The binder covered a largely helical surface of an HTH araC/xylS-type domain-containing protein from Vibrionaceae, where segments from near the two ends of the target chain lay side by side. It was a 63-residue minibinder made of two helices joined by a loop.

Target sequence: MGLDIPLIDKRVVNHFQQCLREDNSLALRHALLADLALEVKLPFSMDTSSASYVPYNVFILFLQRLRANLSSNEFIAVLLESANQAAKELRFSALSIQDFLDAFPIEKLSVEQSKEGLLVSFERSMQSASRVESELFLIAYTHAYLQAHYAELGKPIRYDLMTANSQVLSELKIQTKTPQYLGQEQTCIHYAPLDTVGVLSVVRAKAKAKAKHMTDARKVAEALSSYIGRIDIDLDTFCALNEIGKRTAQRALKREETTYKAIKESLVIEFAKRVISQQGYSISDVALHLGYADSSQFIRAFKRVNGITPYQWQKGRRKIK

Starting binder sequence: MTEEDKKEIEEFNEAFEKVRQKLIKRIEDAGGTEEKFFQEMQSFNKYAQESLEILLKRMEKRH

All structures were predicted, and every binding outcome was computed from them rather than measured. Each design was compared with its parent, the best design up to that point.

## Design 1: F16W and Y47V

The predicted change in binding for F16W with Y47V was a decrease. On the binder's first helix, tryptophan kept Phe16's contacts with target His30 and Ala31 and added Ala34. On the second, valine still met target Arg21 and Phe44, but lost Tyr47's contact with Ala34 and its backbone hydrogen bond to Arg21. New hydrogen bonds from binder Ser43 and Ser51 apparently did not compensate.

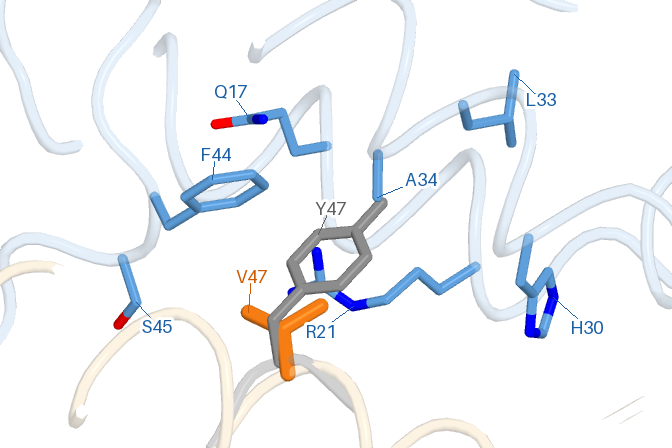
Y47V, with the old side chain gray, the new one orange and target residues, including Arg21, Ala34 and Phe44, blue. Each close-up shows one of several predicted models, with close polar atoms joined by dashes; only those that persist from model to model count as bonds in the text.

## Design 2: Y47H

Y47H was evaluated for its effect on binding, and the prediction was strongly unfavorable. Histidine held none of the tyrosine's contacts, the binder shifted, and its Val19 left target Ala31. A smaller, more polar ring probably could not fill the space among target Arg21, Ala34 and Phe44.

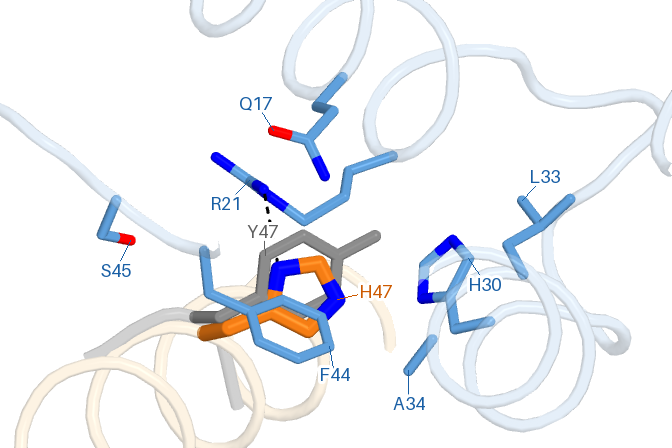
Y47H beside target Arg21, His30, Ala34 and Phe44.

## Design 3: A15I and S51Q

The A15I, S51Q variant was expected to bind far less tightly than the parent. Binder Ala15 had grazed target Ala31, and Ser51 had rested against target His30. The binder moved to a different position, where neither replacement made a lasting contact. Added bulk at either site may have prevented a close approach.

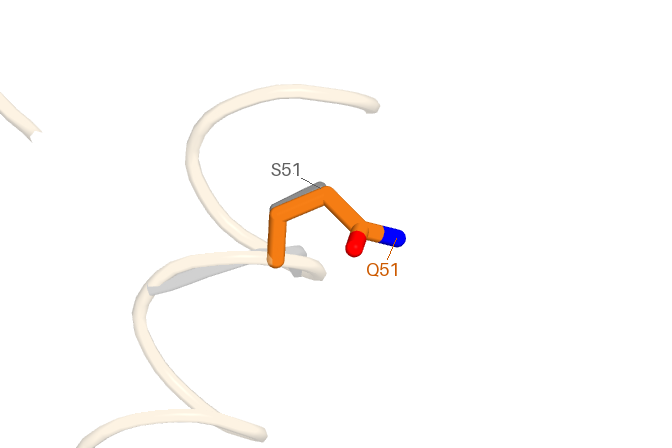
S51Q, with the parent superimposed on the new pose and no target residue near enough to draw.

## Design 4: Y47A

For Y47A, the computed change in binding was a large decrease. Alanine lost the contacts with target Arg21, Ala34 and Phe44. Because alanine suits a helix well, the loss pointed to missing tyrosine packing more than to a damaged fold.

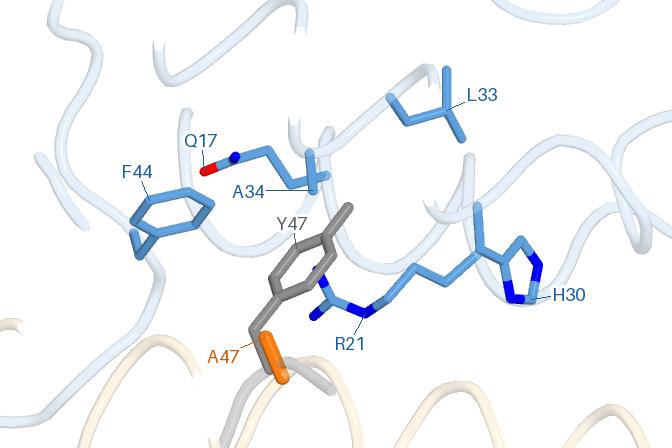
Y47A among target Arg21, Leu33, Ala34 and Phe44.

## Design 5: E8Y and F44N

E8Y and F44N were assessed together, and the predicted effect was highly unfavorable. Binder Glu8 had lain against target Leu28, and binder Phe44 against the target's own Phe44. The variant could not be placed reliably. Trading an aromatic ring for a small polar amide was a plausible cause, although E8Y could have contributed.

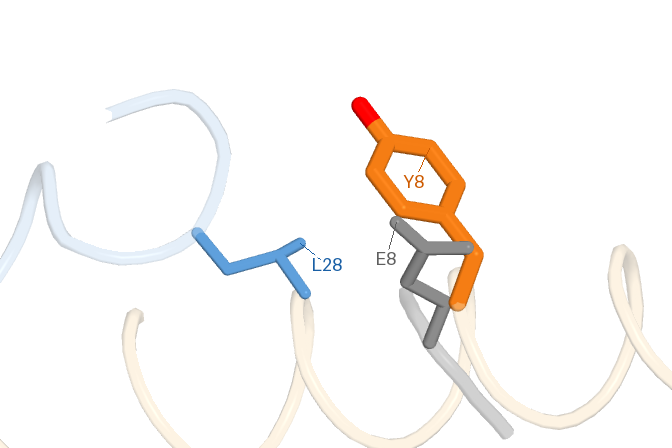
E8Y near target Leu28, with the variant superimposed on the parent's pose.

## Design 6: R26M and Y47R

The R26M, Y47R variant was predicted to bind much more weakly than the parent. Binder Arg26 had touched target Leu38 and hydrogen-bonded to its backbone, despite the like charge of target Lys41 nearby. Methionine could not donate that bond, and arginine at 47 would have brought positive charge toward target Arg21. The binder settled differently, with neither new residue engaged.

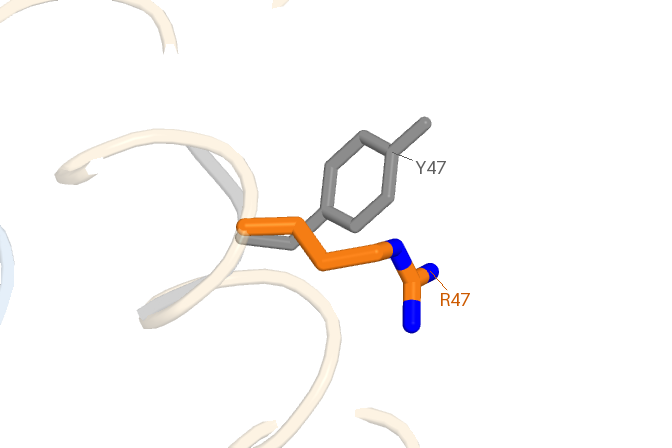
Y47R, with the parent overlaid on the new pose and no target residue within drawing range.

## Design 7: K36I and F37I

The modelled change in binding for K36I with F37I was a steep decrease. At the start of the second helix, binder Lys36 had met target Gly291, and Phe37 had covered target Arg230, Ile231 and Asp232. Of the two isoleucines, only Ile36 even brushed the target, at Arg230, and binder Gln39 lost target Phe271. Adjacent beta-branched residues may have distorted this end of the helix.

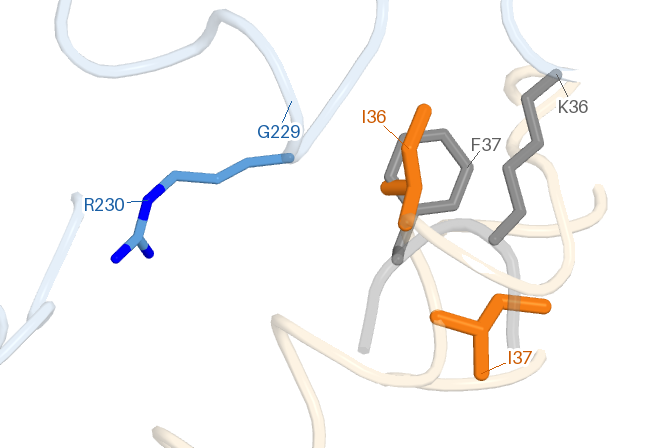
K36I and F37I near target Gly229 and Arg230, with the parent overlaid on the new pose.

## Design 8: Q39F

Q39F was evaluated alone, and the prediction was favorable. Binder Gln39 had reached only target Phe271, whereas phenylalanine also met Val275, Tyr281, His289 and Leu290. This largely aromatic and aliphatic pocket probably suited a nonpolar ring better than an amide, which needs hydrogen-bond partners when buried. Farther away, contacts were gained with target His30 and Glu22. This design became the parent.

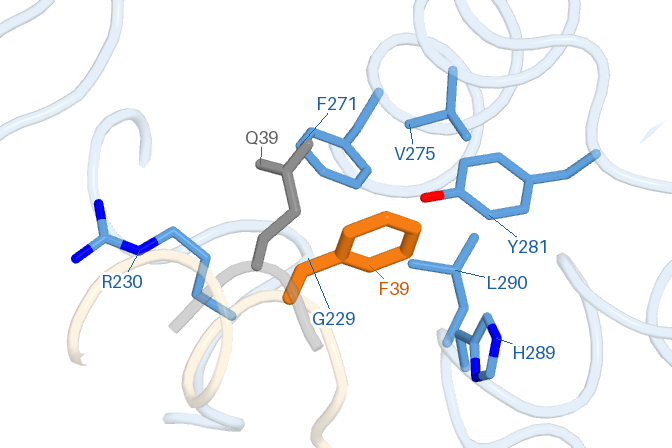
Q39F with target Phe271, Val275, Tyr281, His289 and Leu290.

## Design 9: R58A

The R58A variant was expected to bind about as well as the parent. Near the binder's C terminus, Arg58 had touched target Ala27 and hydrogen-bonded to Asn24 and the Glu22 backbone. Alanine lost these, while binder Gln42 gained a hydrogen bond to target Tyr281. Polar bonds at an interface's edge compete with water, which may explain their small net value. The parent was retained.

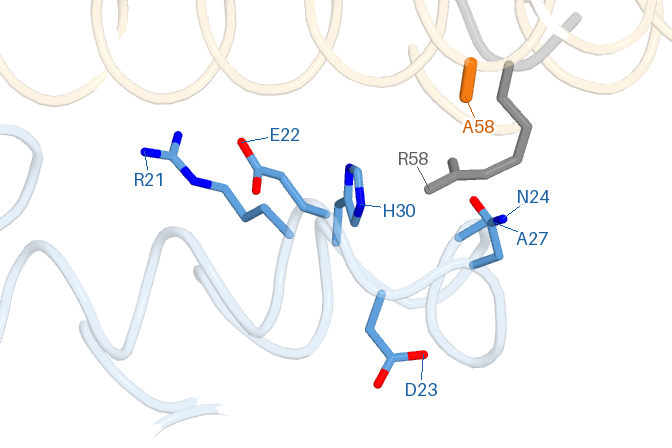
R58A beside target Glu22, Asn24 and Ala27.

## Design 10: F37V and R58K

For F37V with R58K, essentially no change in binding was predicted. Lysine preserved the arginine's hydrogen bonds, though not its contact with target Ala27, and valine gave up Phe37's contact with target Ile231. The ring at 37 therefore seemed dispensable, but neither substitution was kept.

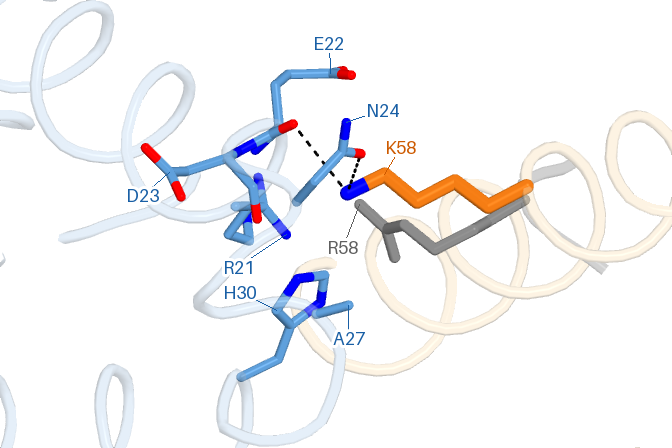
R58K near target Glu22, Asn24 and Ala27.

## Design 11: E35K and E40K

E35K and E40K were evaluated as a pair, and the computed verdict was unfavorable. In the binder's loop, Lys35 exchanged a backbone hydrogen bond to target His289 for a bond to the Tyr292 backbone. Binder Lys40 stayed against target Arg230 and Ile231. Repulsion from that arginine was a likely cost, although the two charge reversals were not separated.

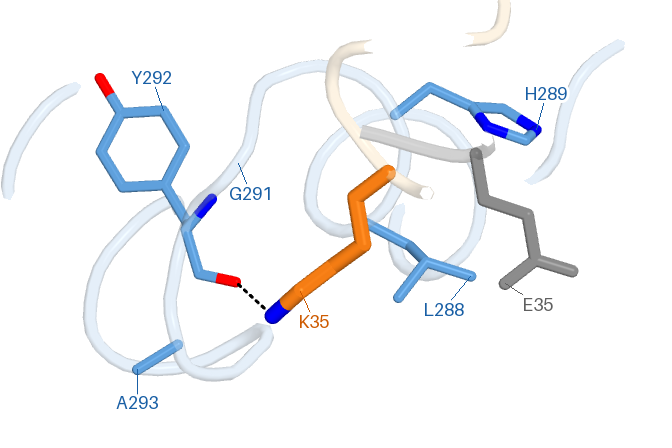
E35K with target Leu288, His289, Gly291 and Tyr292.

## Design 12: V19E and F39Y

The V19E, F39Y variant was predicted to bind far less tightly than the parent. Binder Val19 had sat against target Ala31, Ala34 and Asp35, so glutamate would have put one acid beside another. Tyrosine would have pushed a hydroxyl into the pocket around target Phe271. Either could explain why the binder repositioned, leaving both residues without stable contacts.

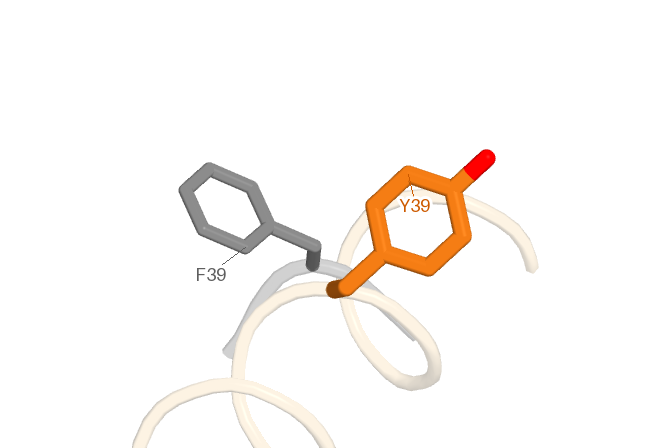
F39Y, with the parent superimposed on the new pose and no target residue close enough to show.

## Design 13: A15S and E40Q

The computed change in binding for A15S with E40Q was negligible, and the parent stayed. Binder Ser15 skimmed target Ala31 as alanine had, and Gln40 kept the contacts with target Arg230 and Ile231. A negative charge at 40 thus appeared not to be essential.

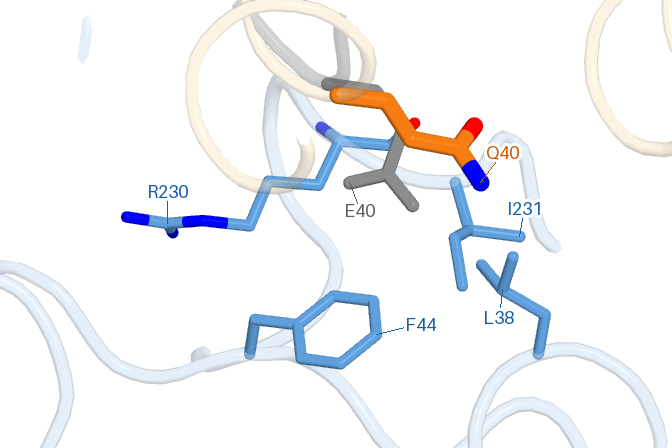
E40Q beside target Arg230 and Ile231.

## Design 14: F37A and E40D

F37A and E40D were assessed together, and the predicted effect was favorable. Binder Ala37 lost the ring's contact with target Ile231 and only grazed Arg230, while Asp40 met both, as glutamate had. These contacts did not explain the gain. Alanine may have steadied the helix, or the shorter acid may have fitted the arginine better. Both substitutions were carried forward.

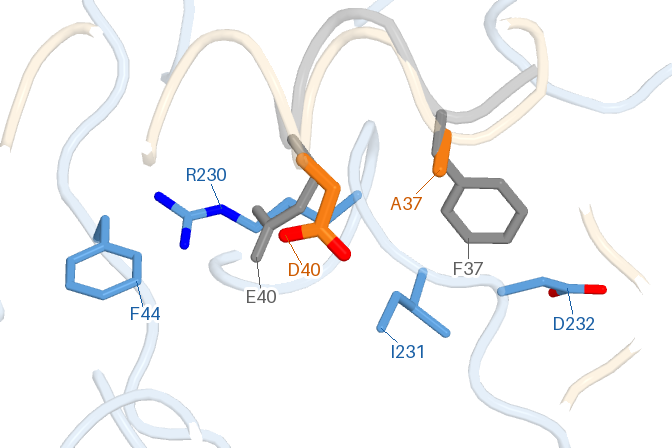
E40D and F37A near target Arg230, Ile231 and Asp232.

## Design 15: A48K and R58F

The A48K, R58F variant was expected to bind more tightly than the parent. Binder position 48 made no lasting target contact before or after. In this parent, Arg58 had touched only target Ala27, whereas phenylalanine lay against Asn24 too, and binder Phe39 gained target Met46. Broader packing by the new ring was a reasonable explanation, though an indirect effect of Lys48 remained possible. This design became the parent.

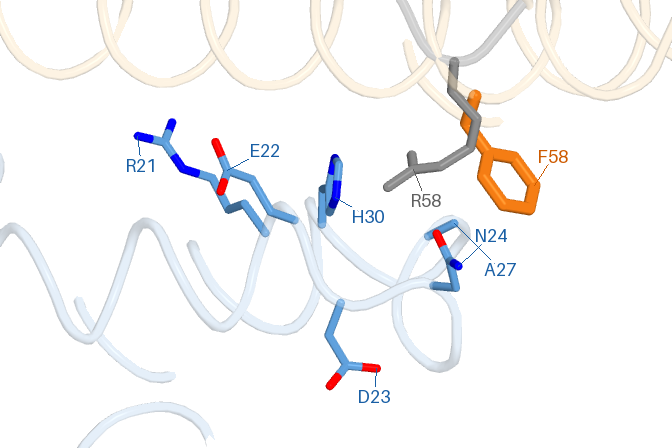
R58F with target Glu22, Asn24 and Ala27.

## Design 16: F16G and L23P

For F16G with L23P, the predicted change in binding was a sharp decrease. Binder Phe16 had covered target His30, Ala31 and Ala34, and Leu23 had met target Leu38. No dependable placement emerged for the variant. Glycine and proline both destabilize helices, so the first helix probably lost its shape as well as its packing.

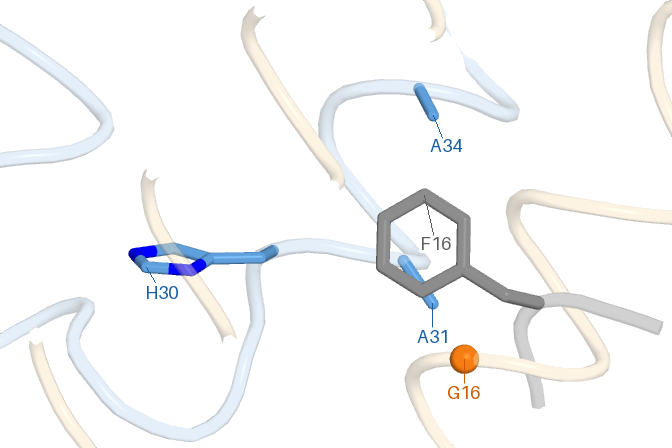
F16G near target His30, Ala31 and Ala34, with the variant overlaid on the parent's pose.

## Design 17: E8F and S51T

E8F and S51T were evaluated together, and the prediction was strongly unfavorable. Binder Glu8 had touched target Leu28, while Ser51 had hydrogen-bonded to target Arg21 and, through its backbone, to His30. The binder adopted another arrangement, with neither replacement engaged. Threonine's extra methyl group may have crowded a tight site, but E8F could also have been responsible.

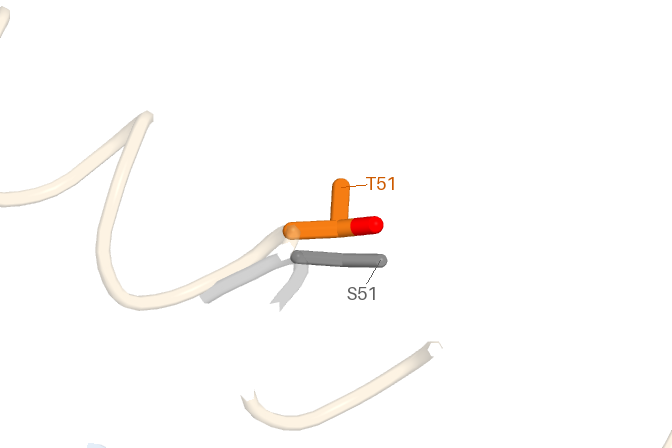
S51T, with the parent overlaid on the new pose and no target residue near enough to appear.

## What the predictions favored

The best design overall was design 15, which carried F37A, Q39F, E40D, A48K and R58F. It was predicted to bind far better than the starting binder, with a confidently modelled interface.

Final binder sequence: MTEEDKKEIEEFNEAFEKVRQKLIKRIEDAGGTEEKAFFDMQSFNKYKQESLEILLKFMEKRH

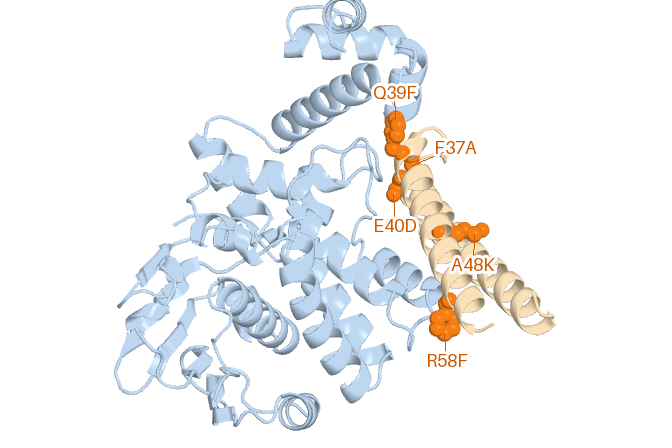
The final complex, with the target pale blue, the binder pale orange and side chains that differ from the start as orange spheres.

The predictions favored two aromatic anchors on the binder's second helix, each supported by single substitutions: Phe39 in the pocket of target Phe271, Val275 and Tyr281, and Tyr47 against target Arg21, Ala34 and Phe44. Paired substitutions suggested, less directly, keeping binder Phe16, Val19, Leu23 and Phe44 hydrophobic and positions 15 and 51 small. Complementary charges accompanied this packing in the final model, with binder Lys22, Asp40, Lys46 and Glu50 bridging to target Asp35, Arg230, Asp47 and Arg21, respectively. Binder positions 37 and 58 were more permissive, with alanine and phenylalanine in the best combination.

The predictions argued most clearly against replacing binder Tyr47. They also disfavored designs with an acid facing target Asp35, a lysine facing target Arg230, paired isoleucines at the start of the second helix, or helix breakers within the first.